# Fitting a minibinder to the helix and strand edge of an OmpA-like domain

The surface we are looking at is a helix lying beside the edge of a β-strand, on a bacterial OmpA-like domain-containing protein. Small hydrophobic side chains line the space between the two, while aromatic and charged residues gather at one end. Our 63-residue minibinder covers this patch.

Here is the target: MIFRPIKQAVKEPIWLTVFCDMTTNLMLFFLLLYGFTRLSKSRQQEMYAALSSAGNREKILQRKADGVLKKFAEDETSSNLKQMMSRGDLNKYSNLETSESQIRLVLNTPVLFDSGRAELKPETKALLKGIARTLSMTSYKIVVEGHTDNVPIKSQEFRSNWELSARRAVNVINYFVSRGLPAERCIAAGYGEYFPRYSNDDFAQRQKNRRIEIVLLKEDIE

And here is the starting binder: MDKEELMKILKKSKYTLSEVIDRLSDIGKDPVILRFSKDENGKRRVRVSLPGVSVSVDVPVDD

In silico complex, binder last:
């Protein structure tokens, strides 16, 4: 008695059964799609491989291979930079910082520039050439940051530490582009004196704020 | 004048990169951000931007 459907006396048409099957399949399809979108990137790739043709499997394998090659290039880039910076005098004036998101090379200003100048010293071009070749091992974005201490610049050429730092960053990037790095990978930033790493109150520490930071950003491939 | 007004004025002008940076030197503590690109003829260009400012200035790279 509880299950007296109003249409039980009317024979269920074959089309109603077909529509119910189609609707059920469509709901299962959308539930599968919804579940796929909620899975992690790794599990999505596994499910996609199970559901797809050989052509789609080839795409997934290529994506995994690209990720492995990218990691090798990152590791080789870090290793080569570390070797270059471990040489005698450069060890005193450089530092390499590696994280999950970036590789950051810190160079104290006297390595690259004379005091108050933005032009690259001729003797440092071999160093920058080696750095440029090493940075070309990946396709990641390159940011060159210029930094100064808080001592006001006294020059007719530059009106502020901000301008000096920006110009130094530009000149480093111009050299990298001349060595074959794509211009579209490169970003220069001038920070002036406003992002110190060390106290500006101590004379020796203040000098370490005079630096160029070359940052390789580990971005997604897109 | 504020950052956005200055950037709008610089966008309307045909200043060189050096002139743009020189005029931006009075803004204060924010970094200047320079993004490099090439135009259709292969000539290098740079887009000058500031944090929090929607207006940017696109100028040729000085030789």
């Amino acid at each position: 008695m509880i299950f007296r459907p109003i249409k039980q006396a009317v024979k269920e048409p074959i089309w109603l059964t077909v529509f119910c099957d189609m609707t059920t399949n469509l709901m299962l399809f959308f539930l599968l799609l919804y579940g796929f979108t909620r899975l992690s990137k790794s599990r999505q790739q596994e499910m996609y491989a199970a559901l797809s043709s050989a052509g789609n499997r080839e795409k997934i394998l290529q994506r995994k291979a690209d990720g492995v090659l990218k990691k090798f290039a990152e590791d080789e880039t870090s290793s080569n930079l570390k070797q270059m910076m471990s040489r005698g005098d450069l060890n005193k004036y450089s530092n390499l910082e590696t994280s999950e998101s970036q590789i950051r090379l810190v160079l104290n200003t006297p390595v690259l520039f004379d005091s108050g100048r933005a032009e690259l010293k001729p003797e440092t071009k071999a160093l920058l050439k080696g750095i440029a070749r090493t940075l070309s091992m990946t396709s990641y974005k390159i940011v060159v940051e210029g930094h100064t201490d808080n001592v006001p610049i006294k020059s007719q050429e530059f009106r502020s530490n901000w301008e000096l730092s920006a110009r130094r960053a530009v000149n480093v990037i111009n050299y990298f582009v001349s060595r074959g790095l794509p211009a579209e990978r490169c970003i220069a930033a001038g920070y002036g004196e406003y992002f110190p790493r060390y106290s500006n109150d101590d004379f020796a520490q203040r000098q370490k704020n005079r630096r160029i930071e070359i940052v390789l950003l580990k971005e997604d491939i897109e | 004048m504020d950052k956005e007004e200055l950037m709008k004025i610089l966008k309307k002008s045909k200043y060189t990169l050096s002139e743009v940076i020189d005029r931006l030197s009075d803004i204060g503590k924010d970094p200047v951000i320079l993004r490099f690109s090439k135009d259709e003829n292969g000539k290098r260009r740079v887009r000058v931007s500031l944090p929090g400012v929607s207006v940017s200035v696109d100028v040729p790279v000085d030789d």

Every structure here is predicted, and every outcome is inferred from those predictions rather than measured.

At the start, the binder's first strand pairs with the target's strand, through backbone hydrogen bonds from binder Val32 and Leu34 to target Gly190 and Ala188. The binder's second helix rests against target Trp162, Glu163 and Arg167. We compare each design with the running best from which it is made, beginning with this binder.

## 1. p.Asp22Arg

Asp22, on the binder's second helix, forms a salt bridge with target Arg159 and also lies near the negative charge of target Glu163. With arginine here, the design ranks far better and becomes the running best.

Arg22 still lies against target Arg159, but now forms a salt bridge with Glu163 and a hydrogen bond to the Glu157 backbone. Elsewhere, binder Leu17 gains contact with target Val170, and binder Val32 settles against target Gly190. Turning repulsion from Glu163 into attraction probably explains much of the gain.

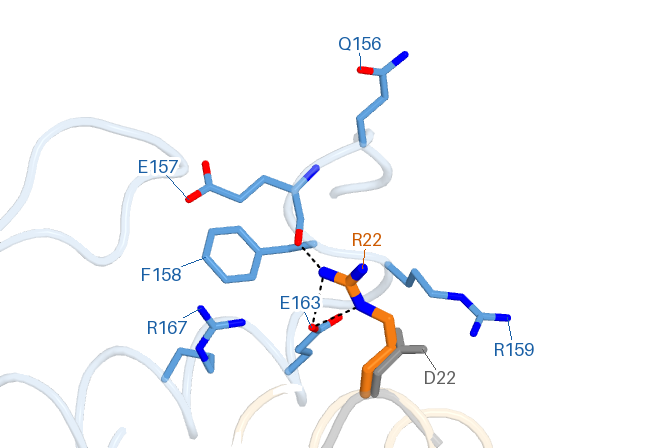
The site of p.Asp22Arg, with the old side chain in gray, the new one in orange, and target residues including Glu157, Arg159 and Glu163 in blue. Only one of the repeated predictions is pictured each time, with dashes for its possible hydrogen bonds; some don't hold up in repeat predictions, and the text doesn't count them.

## 2. p.Phe36Leu

Now to the binder's first strand, where Phe36 touches target Val170, Ile173, Ala183 and Cys186, and pairs its backbone with that of Cys186. Leucine in its place ranks far worse.

Leu36 touches target Ile173 and Val177, but the Ala183 contact and the pairing with Cys186 are gone. New contacts from binder Leu34 and Arg44 do not compensate. A flat aromatic ring seems to seat this end of the strand in a way that a smaller, branched side chain cannot.

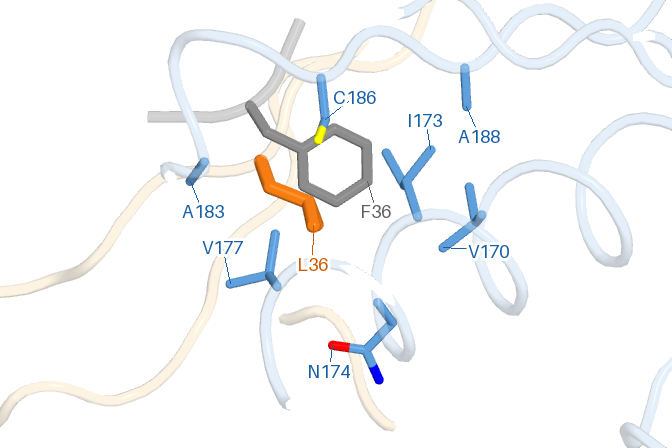
A close view of p.Phe36Leu among target Ile173, Val177, Ala183 and Cys186.

## 3. p.Pro31Glu

Binder Pro31, in the loop leading into the first strand, rests against target Tyr191 and Phe195. Changing it to glutamate gives a design that ranks far worse.

The binder can no longer be placed reliably, so we have no new contacts to read. Plausibly, a flexible, charged residue gives up both proline's backbone restraint and its nonpolar fit against aromatic rings.

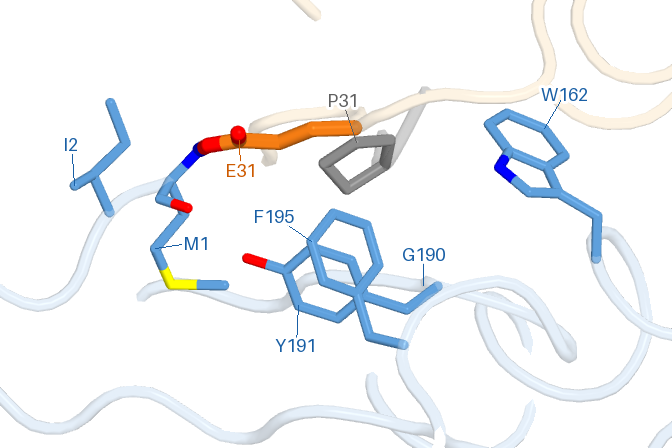
The mutation p.Pro31Glu near target Trp162, Tyr191 and Phe195.

## 4. p.Phe36Asp

We return to binder Phe36, among target Val170, Ile173, Ala183 and Cys186, this time substituting aspartate. The design ranks far worse.

The prediction leaves the binder's position uncertain. A likely reason is that aspartate removes the ring and brings a charge to a hydrophobic patch, where shedding its water would be costly.

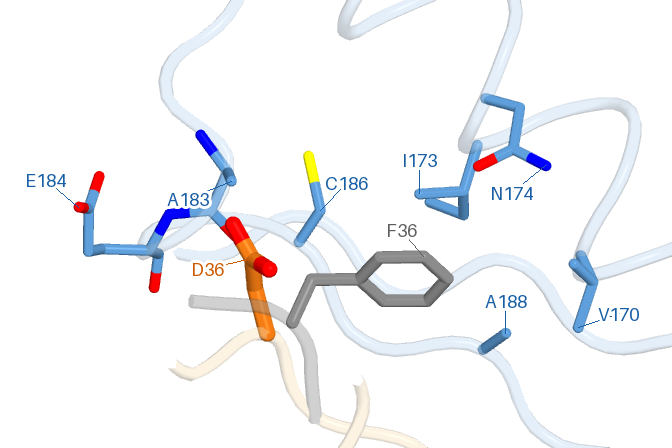
The p.Phe36Asp variant laid onto the earlier design's pose, beside target Val170, Ile173, Ala183 and Cys186.

## 5. p.Lys29Arg

Lys29, in the binder's loop, lies against target Tyr194. Arginine here ranks about the same, and the running best keeps lysine.

Arg29 touches the same tyrosine. Both side chains are long, flexible and positive, which presumably lets either do the job.

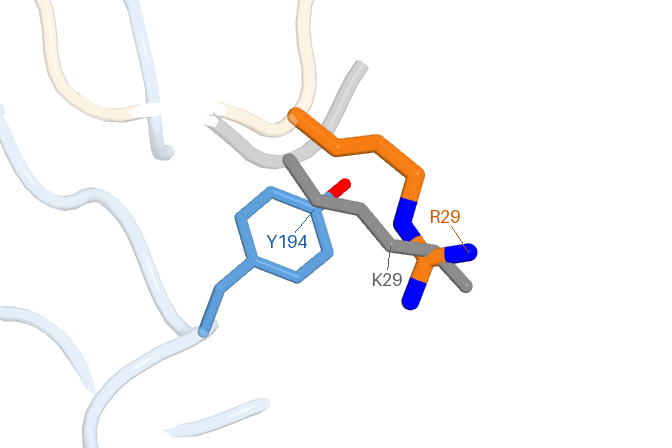
The mutation p.Lys29Arg next to target Tyr194.

## 6. p.Pro31Thr

Next, threonine replaces binder Pro31, the partner of target Tyr191 and Phe195. The result ranks far worse than the running best.

No trustworthy arrangement of the complex emerges. Since threonine is small and neutral, glutamate's charge is unlikely to be the whole story at this position. Both results suggest that proline itself matters, through its shape, its rigidity or both.

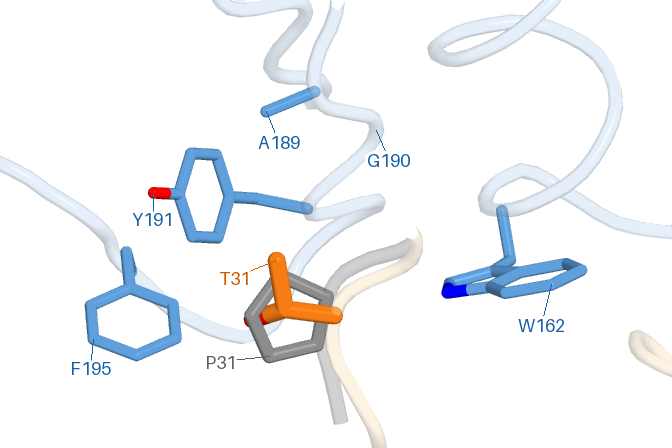
A view of p.Pro31Thr with target Trp162, Tyr191 and Phe195.

## 7. p.Ser25Gly

Ser25, on the binder's second helix, touches target Trp162, and glycine removes its side chain. The ranking hardly moves, so serine stays.

Gly25 only grazes the tryptophan, while binder Ile21 gains contact with it and binder Phe36 reaches target Ala188. The serine may contribute little, or these new contacts may cover its loss.

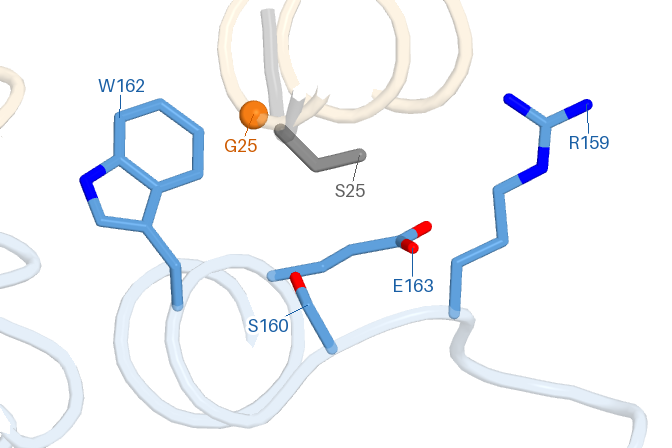
The site of p.Ser25Gly, facing target Arg159, Trp162 and Glu163.

## 8. p.Lys29Trp

What about tryptophan at binder Lys29, where the side chain meets target Tyr194? This design ranks far worse.

Its placement on the target is too uncertain to show contacts. Given that arginine is tolerated, this loop may need a flexible, positive side chain, or may lack room for a bulky ring. An aromatic neighbor does not guarantee useful stacking.

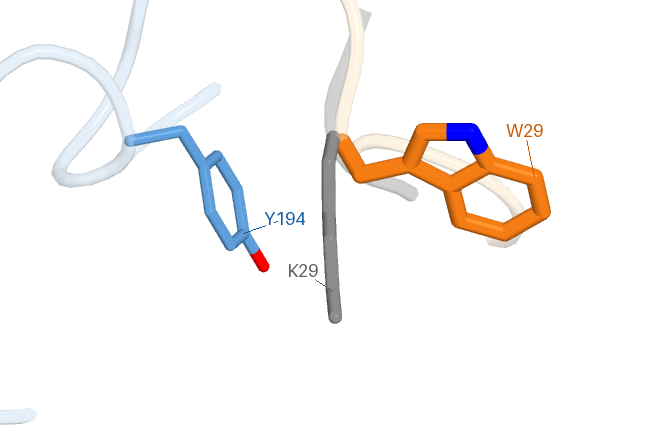
The mutation p.Lys29Trp beside target Tyr194.

## 9. p.Arg22Val

Binder Arg22 engages target Glu163, Arg159 and the backbone of Glu157. When it becomes valine, the design ranks far worse.

There is no dependable model of the complex, but the chemistry suggests a reason. Valine is short, suits helices less well, and has no side-chain group for a salt bridge or hydrogen bond. Merely avoiding a negative charge here appears insufficient.

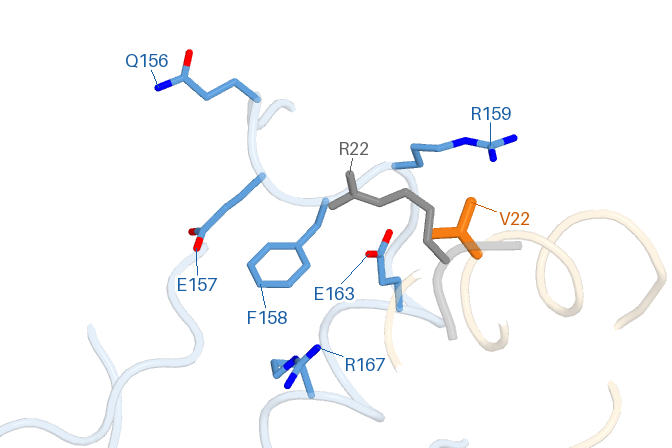
A close view of p.Arg22Val with target Glu157, Arg159 and Glu163.

## 10. p.Leu34Met

Leu34, in the binder's first strand, touches target Val170 and Ala188 and pairs with the Ala188 backbone. Methionine ranks better, and joins Arg22 in the running best.

Met34 keeps those contacts and adds target Ala166 and Ala189. Binder Arg44 also gains a hydrogen bond to the backbone of target Asn174. The longer, unbranched methionine probably fills space that the small alanines leave between the target's helix and strand.

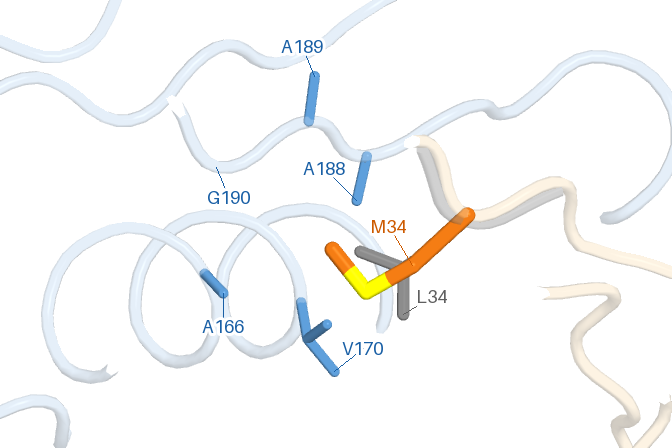
The mutation p.Leu34Met among target Ala166, Val170, Ala188 and Ala189.

## 11. p.Val32Thr

Binder Val32 touches target Trp162 and Gly190 and pairs with the Gly190 backbone. Threonine exchanges one of its methyl groups for a hydroxyl. The design ranks far worse.

Thr32 retains the backbone bond and the tryptophan contact, but no longer fits against Gly190, and binder Arg44 loses its bond to the backbone of target Asn174. These are modest changes for so large a drop, which may reflect the cost of burying a polar group.

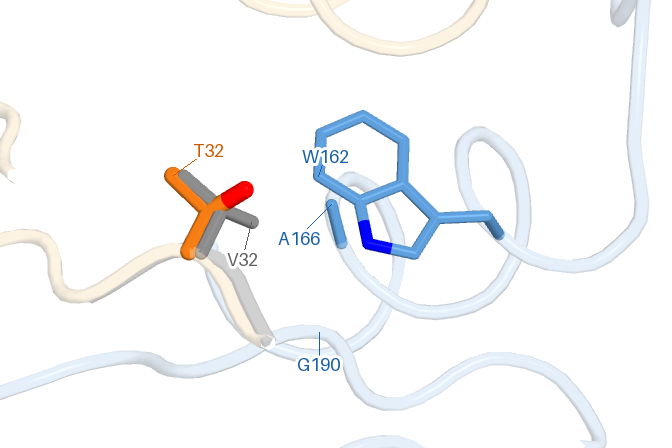
The site of p.Val32Thr, with target Trp162, Ala166 and Gly190.

## 12. p.Met34Ser

Binder Met34 spans target Ala166, Val170, Ala188 and Ala189. Put serine there, and the design ranks far worse.

Ser34 keeps only the backbone bond to target Ala188. Binder Leu17, Ile21 and Leu24 also lose their respective contacts with target Val170, Ala166 and Trp162, although binder Ser25 and Pro31 gain others. The small polar side chain likely leaves a gap that disturbs how the binder's helix sits.

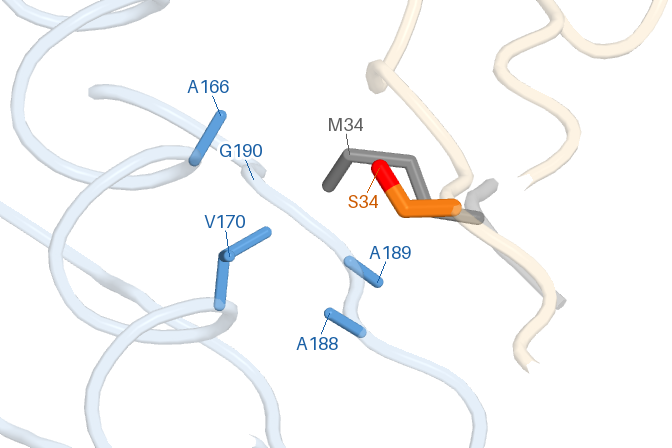
A view of p.Met34Ser beside target Ala166, Val170, Ala188 and Ala189.

## 13. p.Lys29Arg

Arginine again replaces binder Lys29 against target Tyr194, now in a binder carrying Met34. It ranks roughly level with the running best and is not carried forward.

The tyrosine contact persists, supporting the idea that these two positive residues are interchangeable here.

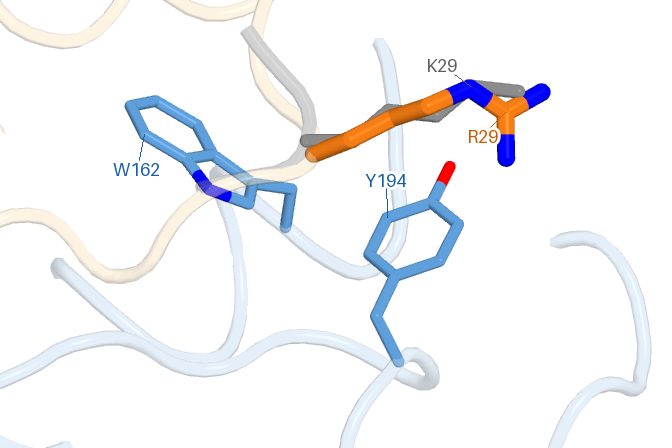
The mutation p.Lys29Arg with target Trp162 and Tyr194.

## 14. p.Phe36Tyr

Tyrosine adds a hydroxyl to binder Phe36, whose ring meets target Val170, Ile173, Ala183 and Cys186. The ranking is essentially unchanged, and phenylalanine stays.

Tyr36 keeps target Ile173, Ala183 and the Cys186 pairing, loses Val170, and adds a hydrogen bond to Asn174. Meanwhile, binder Lys38 loses contact with target Ala183, and binder Arg44 with the Asn174 backbone. The ring apparently preserves the fit that leucine and aspartate lack, while the smaller gains and losses may cancel.

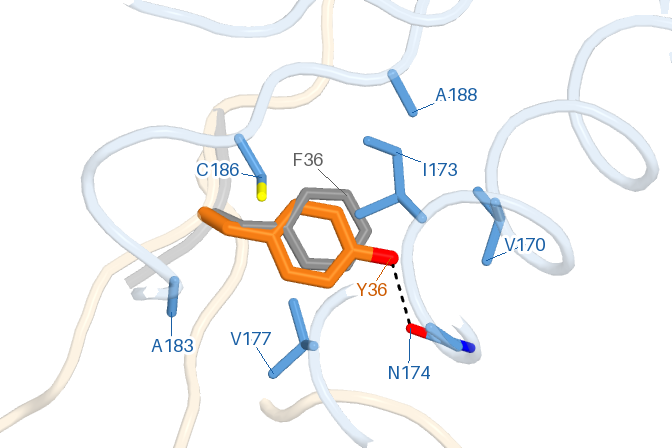
A close view of p.Phe36Tyr among target Ile173, Asn174, Ala183 and Cys186.

## 15. p.Arg44Leu

Arg44, on the binder's second strand, hydrogen-bonds to the side chain and backbone of target Asn174 and leans on Val177. With leucine, the design ranks about the same, so the running best stands.

Leu44 keeps the Val177 contact without the hydrogen bonds, and binder Phe36 picks up target Ala188. Those bonds probably bring little net benefit, perhaps because water can satisfy the same groups.

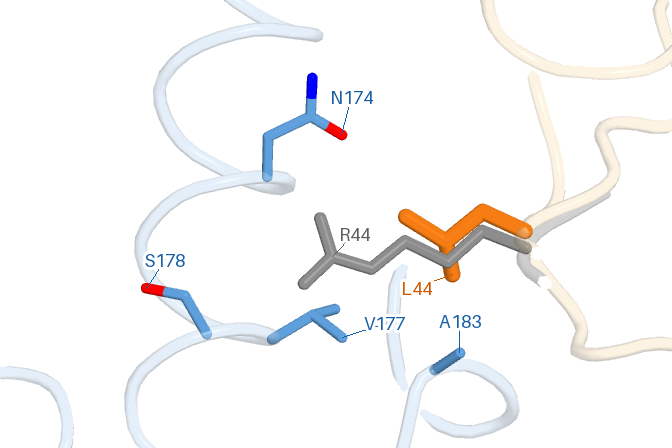
The mutation p.Arg44Leu near target Asn174 and Val177.

## 16. p.Met34Val

Now valine replaces binder Met34, which contacts target Ala166, Val170, Ala188 and Ala189. This one ranks worse.

Val34 holds on to target Val170 and Ala188, including the backbone bond, but misses Ala166 and Ala189, just as leucine does. The drop is milder than with serine, suggesting that hydrophobic character supplies the basic fit and methionine's reach improves it.

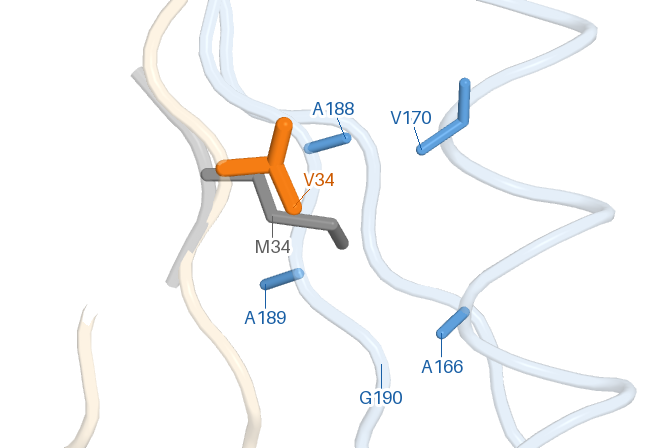
The site of p.Met34Val, with target Ala166, Val170, Ala188 and Ala189.

## 17. p.Asp62His

Asp62, in a loop at the binder's C-terminal end, has no lasting contact with the target. Histidine leaves the ranking much as it is and is not kept.

His62 makes no steady contact either, which probably explains the indifference.

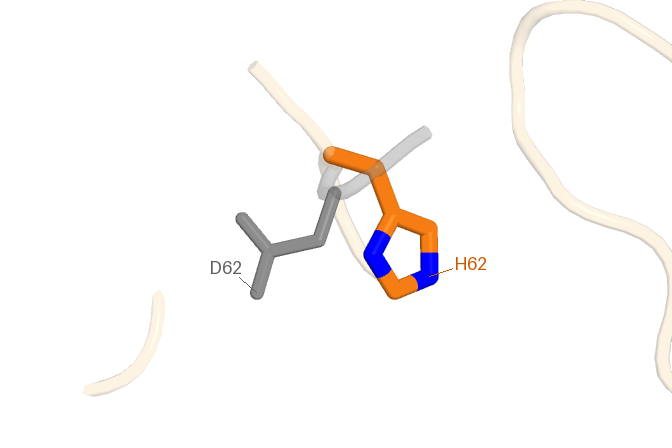
The mutation p.Asp62His, with no target residue near enough to draw.

## What this target wants from a binder

The best design overall is p.Asp22Arg + p.Leu34Met. It ranks far better than the starting binder, and its interface is predicted with confidence.

Its sequence is: MDKEELMKILKKSKYTLSEVIRRLSDIGKDPVIMRFSKDENGKRRVRVSLPGVSVSVDVPVDD

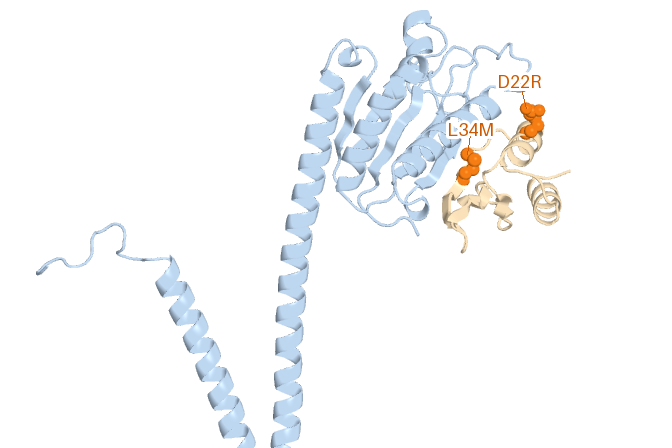
The whole final complex, with the target in pale blue, the binder in pale orange, and the side chains from p.Asp22Arg + p.Leu34Met as orange spheres.

The predictions favor a binder strand that pairs with target Cys186, Ala188 and Gly190 while laying hydrophobic side chains against the neighboring helix. On the binder, that means nonpolar valine at 32, methionine at 34 to reach target Ala166 and Ala189, and an aromatic ring at 36. Around this strand, they favor proline at binder position 31, against target Tyr191 and Phe195, and arginine at binder position 22, to meet target Glu163 and the Glu157 backbone.

Other binder positions look more forgiving, at least one mutation at a time: 29 takes lysine or arginine, 25 takes glycine, 44 takes leucine, and 62 takes histidine.

The predictions argue against aspartate or valine at binder position 22, tryptophan at 29, and giving up Pro31. Along the paired strand, they disfavor shrinking the hydrophobic side chains or exchanging them for small polar ones, even where the backbone hydrogen bonds survive.